Side-chain substitutions in a minibinder against Leptospira dUTPase

The starting design was an 86-residue helical minibinder, modelled against a patch of strands, loops and a short helix on deoxyuridine 5'-triphosphate nucleotidohydrolase (dUTPase) from Leptospira borgpetersenii serovar Hardjo-bovis. Every structure and binding outcome here was computed, and nothing was measured.

Target sequence: MKIPIKKLRSNAELPVLQTKHAAGYDVHACLDSNLILEPNKVTLVPTGLSFEIPQEYHFEIRPRSGFSTKNQILIPNSPGTIDSDYRGELMIPLFNLGNIPFVIEHGMRIAQLLIRETHYTNWELVSEFTDTTERGTGGFGSTGH

Starting binder sequence: STKDFDEMMDVYVKTGEQAYDLAEMLLGMLQHNIKEGNVEGAEIIIRLYRSLKKRVESPPRWLTPDMRELLAEVDSVADRFLKAVQ

The two are predicted to dock like this:
């Protein structure tokens, strides 16, 4: 599968797999100068990238756990969904949970990107189900299943 | 502050999957900061976790069995830490 990708600025870096078994691609900050993440604030970090995502797919943005854990930086809307019709710059919201300003430099790997299949349905509204299951409607401790 | 954390939760945490992912990350961060002896960092993480827990429990939202188990684990780690630094 090929997904069209555009560099919005010449210094943008393409997403990369860190290892052959990685669940997703590392994405990089794309900056002209260092970006300061102030404590207890969300800052949007640009990647310099936009994508033409096929309709049957979407992207999920997740933290790089080592980066997040070590530096006390969160992606507060993780998993962040990027719908297939979004053509804007991919921006990563980072929340600085630490006590001191954190510096993001150009090319730092700040998140991971997963490519996910999107499944759609036509809802069939019913008043009754035709199939019964062992669980039935008992799912909240009503029978001790 | 706590009000800022609650506001962040309202703006950014809109689904059960987002809440679960955040709780899982906070657990990892809490354990890491405890291991490294970073008391101030651990306390900040616990405050943010409490805002998340409030959003999930009051009123109840996204309280799957997996979420309940995860919240119980974070509670356990946080309680042991707070007793140890008292």
């Amino acid at each position: 599968m090929k997904i069209p990708i555009k560099k919005l600025r010449s210094n943008a870096e393409l997403p990369v797999l860190q290892t052959k078994h990685a669940a997703g691609y590392d994405v990089h900050a794309c900056l002209d100068s260092n970006l300061i993440l102030e404590p207890n604030k969300v800052t949007l970090v640009p990647t310099g990238l936009s994508f033409e995502i096929p309709q049957e797919y979407h992207f999920e943005i997740r933290p790089r756990s080592g980066f997040s854990t070590k530096n006390q930086i969160l992606i507060p809307n993780s998993p962040g969904t990027i719908d297939s019709d979004y053509r804007g710059e991919l921006m990563i919201p980072l929340f600085n949970l630490g006590n001191i300003p954190f510096v993001i430099e150009h090319g730092m790997r700040i998140a991971q990107l997963l490519i996910r299949e999107t499944h759609y349905t036509n809802w069939e509204l019913v008043s009754e189900f035709t199939d019964t299951t062992e669980r039935g409607t008992g799912g909240f401790g009503s029978t001790g299943h | 502050s706590t009000k800022d954390f609650d506001e962040m939760m309202d703006v950014y945490v809109k689904t059960g999957e987002q809440a679960y992912d955040l709780a899982e990350m906070l657990l990892g961060m809490l354990q890491h900061n405890i291991k490294e002896g970073n008391v101030e960092g651990a306390e900040i993480i616990i405050r943010l976790y409490r805002s998340l827990k409030k959003r999930v429990e009051s009123p109840p939202r996204w309280l799957t069995p997996d979420m309940r188990e995860l919240l119980a684990e974070v509670d356990s780690v946080a309680d042991r830490f707070l007793k140890a630094v008292q």

The binder's first helix laid hydrophobic side chains against the target's Val42, Pro76, Phe95 and Leu97. Its second helix ran along the target loop from Gln72 to Pro79, mixing nonpolar contacts with hydrogen bonds, and formed salt bridges to the target's Arg62. The third helix reached the target's Leu97 and Asn99. Each round changed the working design, meaning the best one so far, and was judged against it.

Round 1 put histidine in place of Glu40, a third-helix residue that hydrogen-bonded to the target's Asn99. The variant ranked lower and was set aside. It could not be placed on the target with confidence, so its contacts were unknown. Possibly the rigid ring could not meet the asparagine as the flexible carboxylate had.

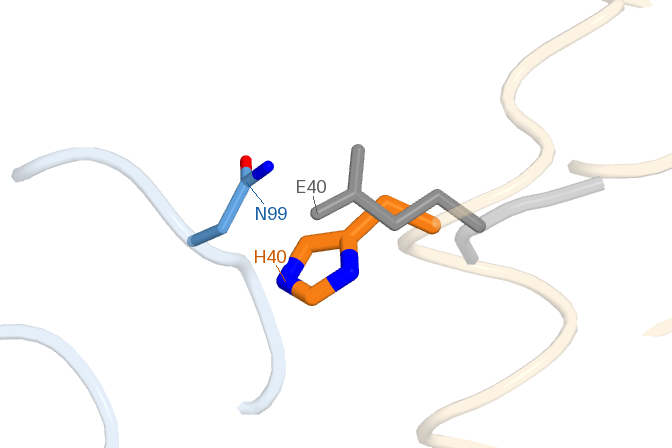
Histidine (orange) in place of binder Glu40 (gray), with the target's Asn99 (blue). Only one of the repeated predictions is pictured each time, with dashes for its possible hydrogen bonds; the text follows the consensus of the predictions, so the two can differ.

Round 2 tried leucine in place of Phe5, which rested on the target's Phe95 and Leu97 from the first helix. Computed binding went down, and no reliable arrangement of the complex emerged. Since leucine is also hydrophobic, the size or flat face of the ring may have mattered.

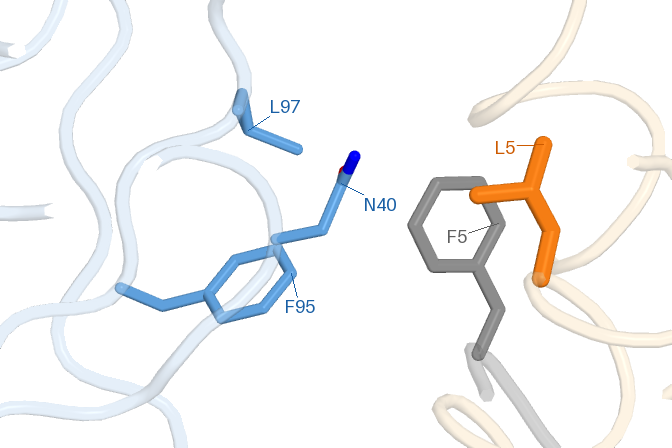
Leucine in place of binder Phe5, with target Asn40, Phe95 and Leu97.

In round 3, glutamine went in place of Met29, a second-helix residue lying against the target's Ser68, Thr69, Gln72, Ile73 and Leu74. This version underperformed in silico. Its position was uncertain, but a polar amide of similar length may have lost its surrounding water without finding a hydrogen-bond partner.

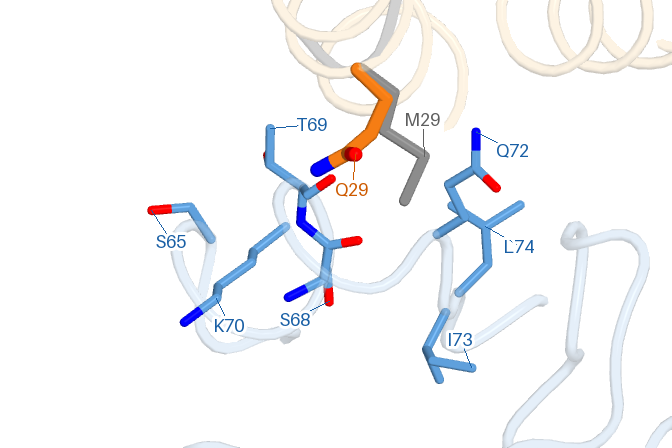
Glutamine in place of binder Met29, overlaid on the earlier design's pose, with target residues including Thr69, Gln72 and Leu74.

Round 4 used leucine in place of Gln18, which touched the target's Asn77 and Ser78 and hydrogen-bonded to the Asn77 backbone. The result was inferior by the score, with no trustworthy model of the interface. A leucine side chain cannot make that hydrogen bond, which was the likely cost.

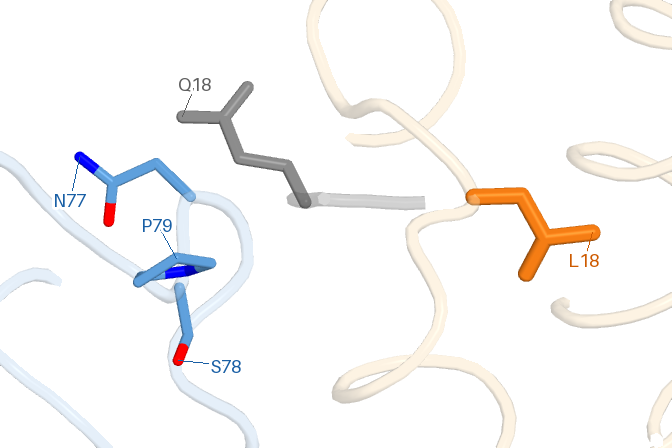
Leucine in place of binder Gln18, overlaid on the earlier design's pose, with target Asn77, Ser78 and Pro79.

Round 5 placed phenylalanine in place of Met8, whose side chain lay on the target's Pro76 and Phe95. The ranking stayed about the same, so methionine remained. The ring kept those partners, while binder Lys3 gained contact with target Asn40 and binder Leu26 lost contact with target Leu74. The site apparently had room for a bulkier hydrophobic group without rewarding it.

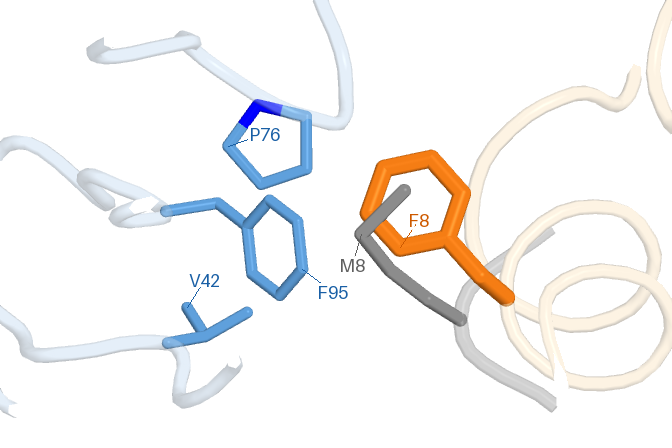
Phenylalanine in place of binder Met8, with target Val42, Pro76 and Phe95.

Round 6 tested glutamine in place of Met8, at the same contact with the target's Pro76 and Phe95. It was predicted to bind worse, and its docking was unresolved. Taken with the phenylalanine result, this suggested that nonpolar character mattered more than exact shape against these rings.

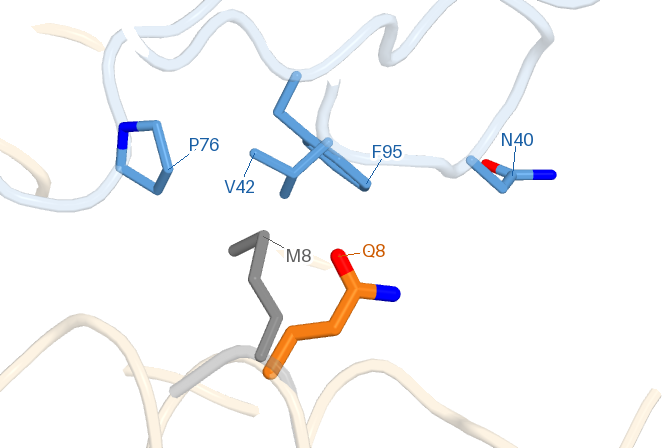
Glutamine in place of binder Met8, overlaid on the earlier design's pose, with target Asn40, Val42, Pro76 and Phe95.

Round 7 introduced glutamine in place of Ile45, which leaned on the target's Leu97 from the third helix. The variant ranked lower and gave no dependable picture of its contacts. A longer side chain ending in an amide may have fitted poorly beside the leucine.

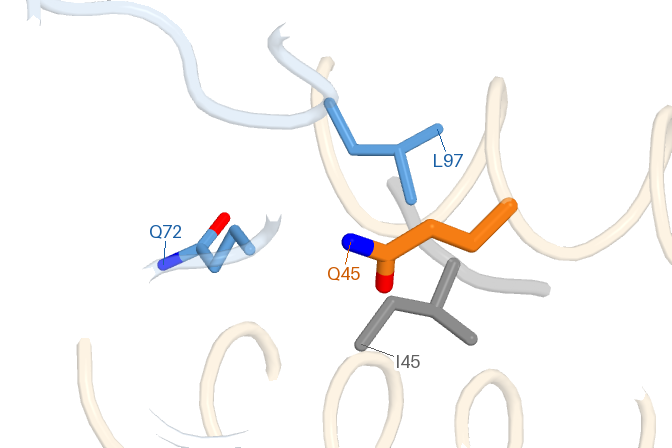
Glutamine in place of binder Ile45, with target Gln72 and Leu97.

In round 8, alanine stood in place of Tyr12, a first-helix residue covering the target's Val42, Pro76 and Asn77. Computed binding fell, and the binder's placement became uncertain. A methyl group probably left bare much of the surface that the ring had covered.

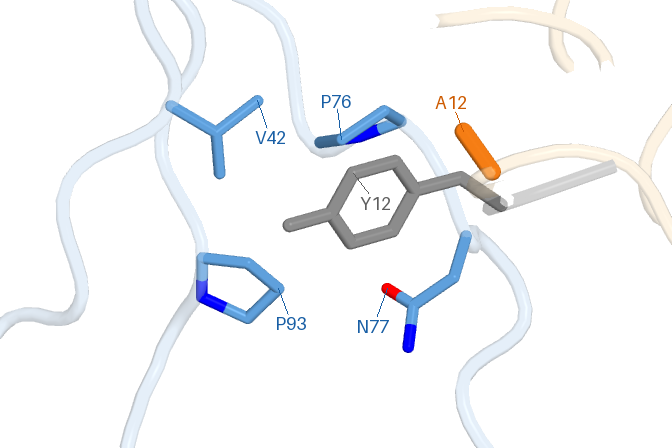
Alanine in place of binder Tyr12, overlaid on the earlier design's pose, with target Val42, Pro76, Asn77 and Pro93.

Round 9 put tyrosine in place of Glu17. This binder glutamate formed a salt bridge with the target's Arg62 and touched its Pro79, but also sat near the like charge of its Glu60. The substitution underperformed in silico, without a convincing bound model. Losing the salt bridge plausibly cost more than relieving the repulsion gained, although the ring's bulk could also have contributed.

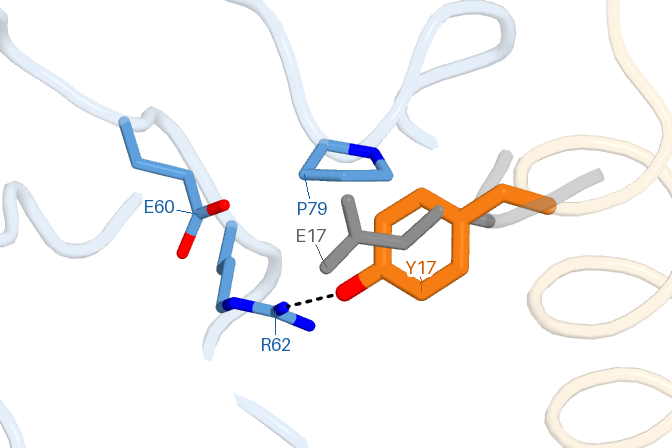
Tyrosine in place of binder Glu17, with target Glu60, Arg62 and Pro79.

Round 10 tried methionine in place of Asn33, the hydrogen-bond partner of the target's Gln72. By the score, this was inferior. New contacts could not be assigned reliably, but methionine is poor at hydrogen bonding and presumably could not replace the amide pairing.

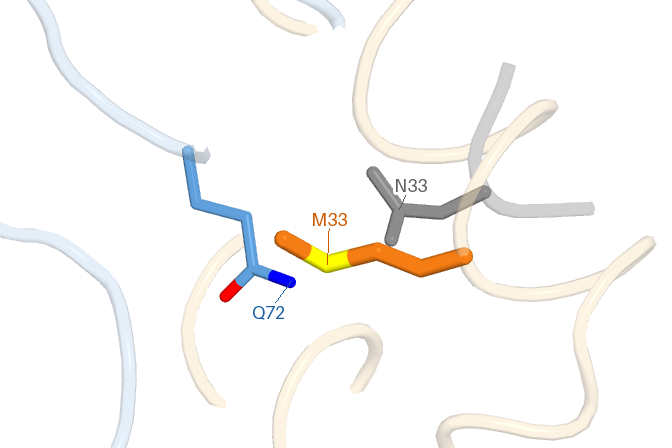
Methionine in place of binder Asn33, with target Gln72.

Round 11 brought phenylalanine in place of Leu22, which sat against the target's Leu74. The prediction was for worse binding, with no well-defined complex. Both side chains are hydrophobic, so the larger, stiffer ring may have crowded the site. The starting sequence was still the working design.

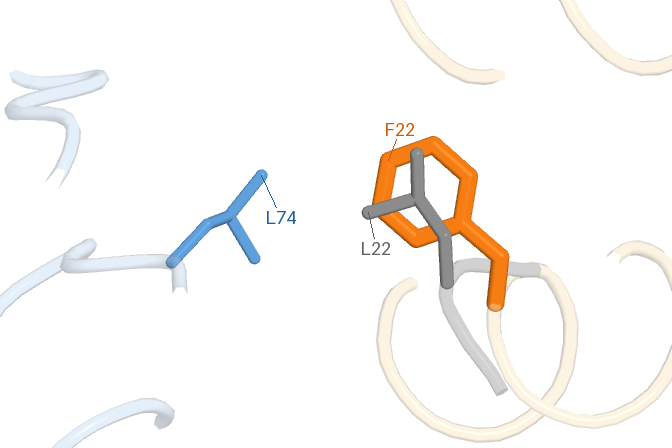
Phenylalanine in place of binder Leu22, with target Leu74.

Round 12 tested threonine in place of Ile45, again at the contact with the target's Leu97. It ranked higher and became the working design. Threonine only grazed the target's Gln72 and Leu97, while binder Gln18 lost contact with target Ser78 and binder Met29 with target Ser68. These thinner contacts did not explain the gain. Since glutamine had ranked lower here, threonine's small, branched shape was a likelier cause than polarity alone.

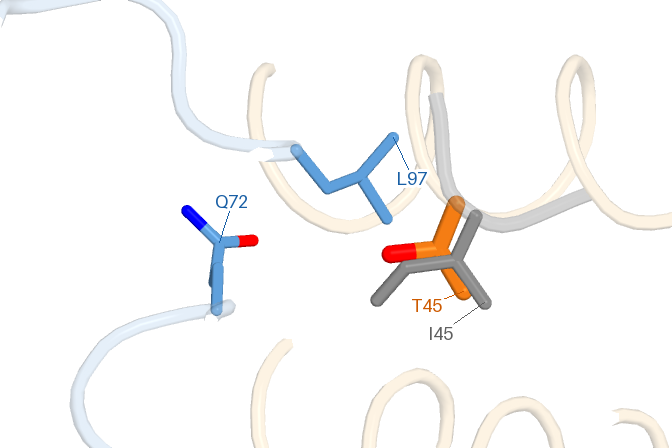
Threonine in place of binder Ile45, with target Gln72 and Leu97.

In round 13, valine went in place of Met29, which by then touched the target's Thr69, Gln72 and Leu74. Computed binding went up by a large margin, and the substitution was carried forward alongside Thr45. Valine lay against the target's Gln72 and Leu97.

Elsewhere, binder Asp4, Met8 and Met25 gained contacts with target Asn40, Val42 and Ile75, respectively. Binder Phe5, Leu22 and Met25 lost theirs with target Leu97, Leu74 and Ser65, in that order. Such scattered changes suggested that a compact nonpolar residue let the binder settle differently, in a way that the longer methionine and glutamine did not.

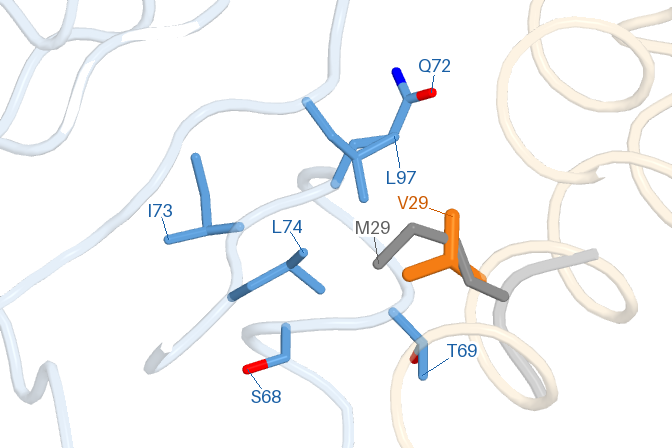
Valine in place of binder Met29, with target Ser68, Thr69, Gln72, Ile73, Leu74 and Leu97.

Round 14 used glutamine in place of Met25, a second-helix residue then resting on the target's Pro63, Leu74 and Ile75. The variant outperformed the working design in silico and replaced it. Glutamine stayed against Pro63 and Leu74 and hydrogen-bonded to the backbone of Ile75, while binder Leu22 regained contact with target Leu74. The likely advantage was that glutamine filled similar space while offering its amide to an available backbone partner, which can repay the cost of burying a polar group.

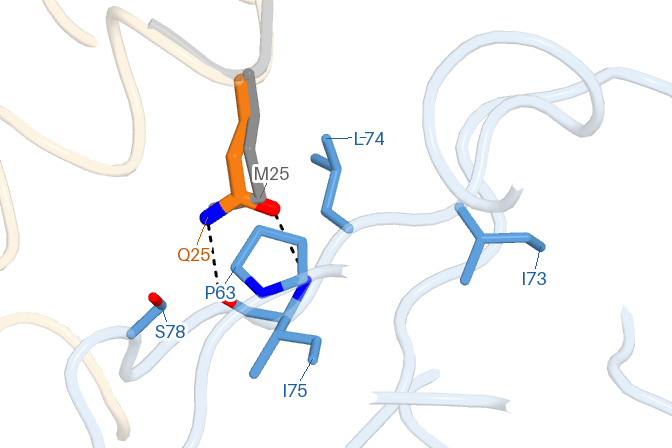
Glutamine in place of binder Met25, with target Pro63, Ile73, Leu74, Ile75 and Ser78.

Round 15 tried phenylalanine in place of Tyr12, which at this stage contacted the target's Val42, Pro76, Asn77 and Pro93. Computed binding was essentially unchanged, and tyrosine stayed. Phenylalanine kept the same neighbours. Together with the alanine result, this implied that the ring did the work and the hydroxyl added little.

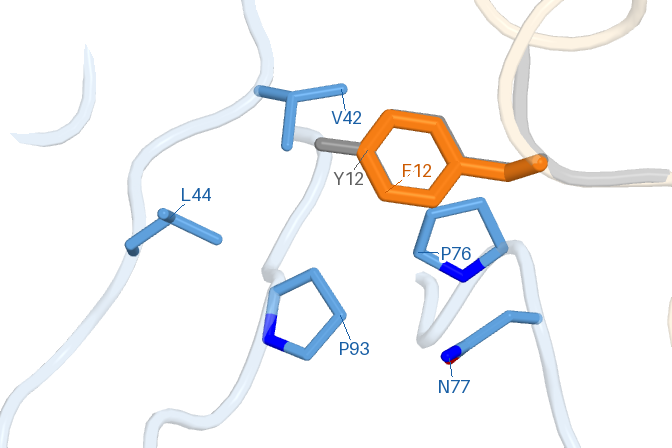
Phenylalanine in place of binder Tyr12, with target Val42, Leu44, Pro76, Asn77 and Pro93.

Round 16 put alanine in place of Asp4, which met the target's Asn40 near the start of the first helix. The two versions ranked about level, so aspartate was retained. Alanine still touched Asn40, suggesting that this contact did not depend on the charge.

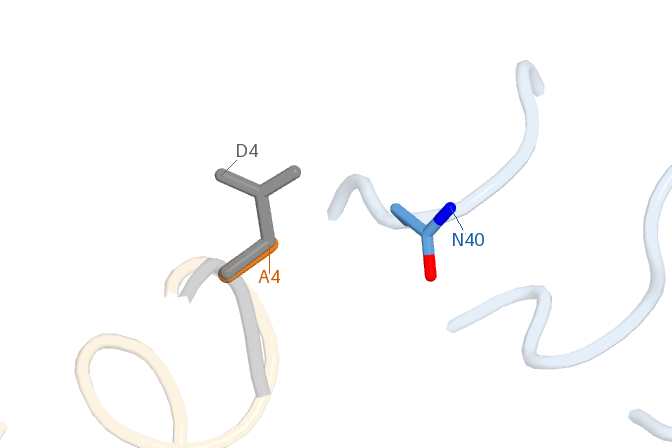
Alanine in place of binder Asp4, with target Asn40.

The best design overall came from round 14 and ranked far higher than the start, with a confidently predicted interface. It carried glutamine in place of Met25, valine in place of Met29 and threonine in place of Ile45.

Final binder sequence: STKDFDEMMDVYVKTGEQAYDLAEQLLGVLQHNIKEGNVEGAEITIRLYRSLKKRVESPPRWLTPDMRELLAEVDSVADRFLKAVQ

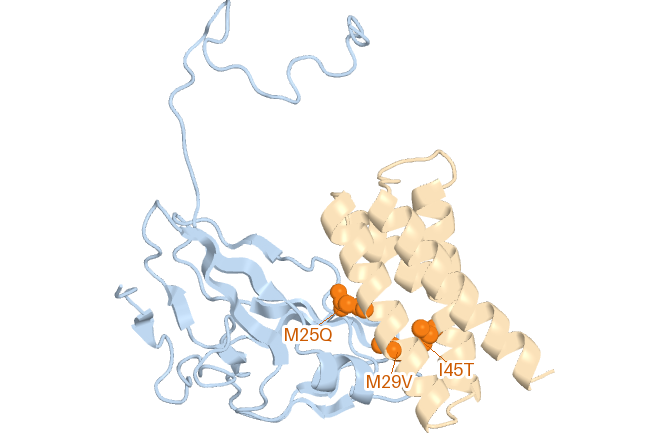
The whole final complex, with the target in pale blue, the binder in pale orange and the side chains that differ from the start as orange spheres.

For this target, the predictions favored substantial nonpolar side chains on the binder's first helix, facing the target's Val42, Pro76 and Phe95. That meant phenylalanine over leucine at position 5, methionine or phenylalanine at 8, and an aromatic ring at 12. Position 4 accepted either aspartate or alanine.

Along the rest of the binder, they favored polar groups with definite partners: Glu17 with target Arg62, Gln18 and Gln25 with the target backbone at Asn77 and Ile75, Asn33 with target Gln72, and Glu40 with target Asn99. Binder Asp21 also paired with target Arg62 and Ser78, though it was never varied. Near the target's Gln72, Leu74 and Leu97, modest size did best, with leucine at binder position 22, valine at 29 and threonine at 45. The predictions argued against trimming away the first helix's rings, trading paired polar residues for greasy or aromatic ones, putting phenylalanine at 22, and placing glutamine at 8, 29 or 45.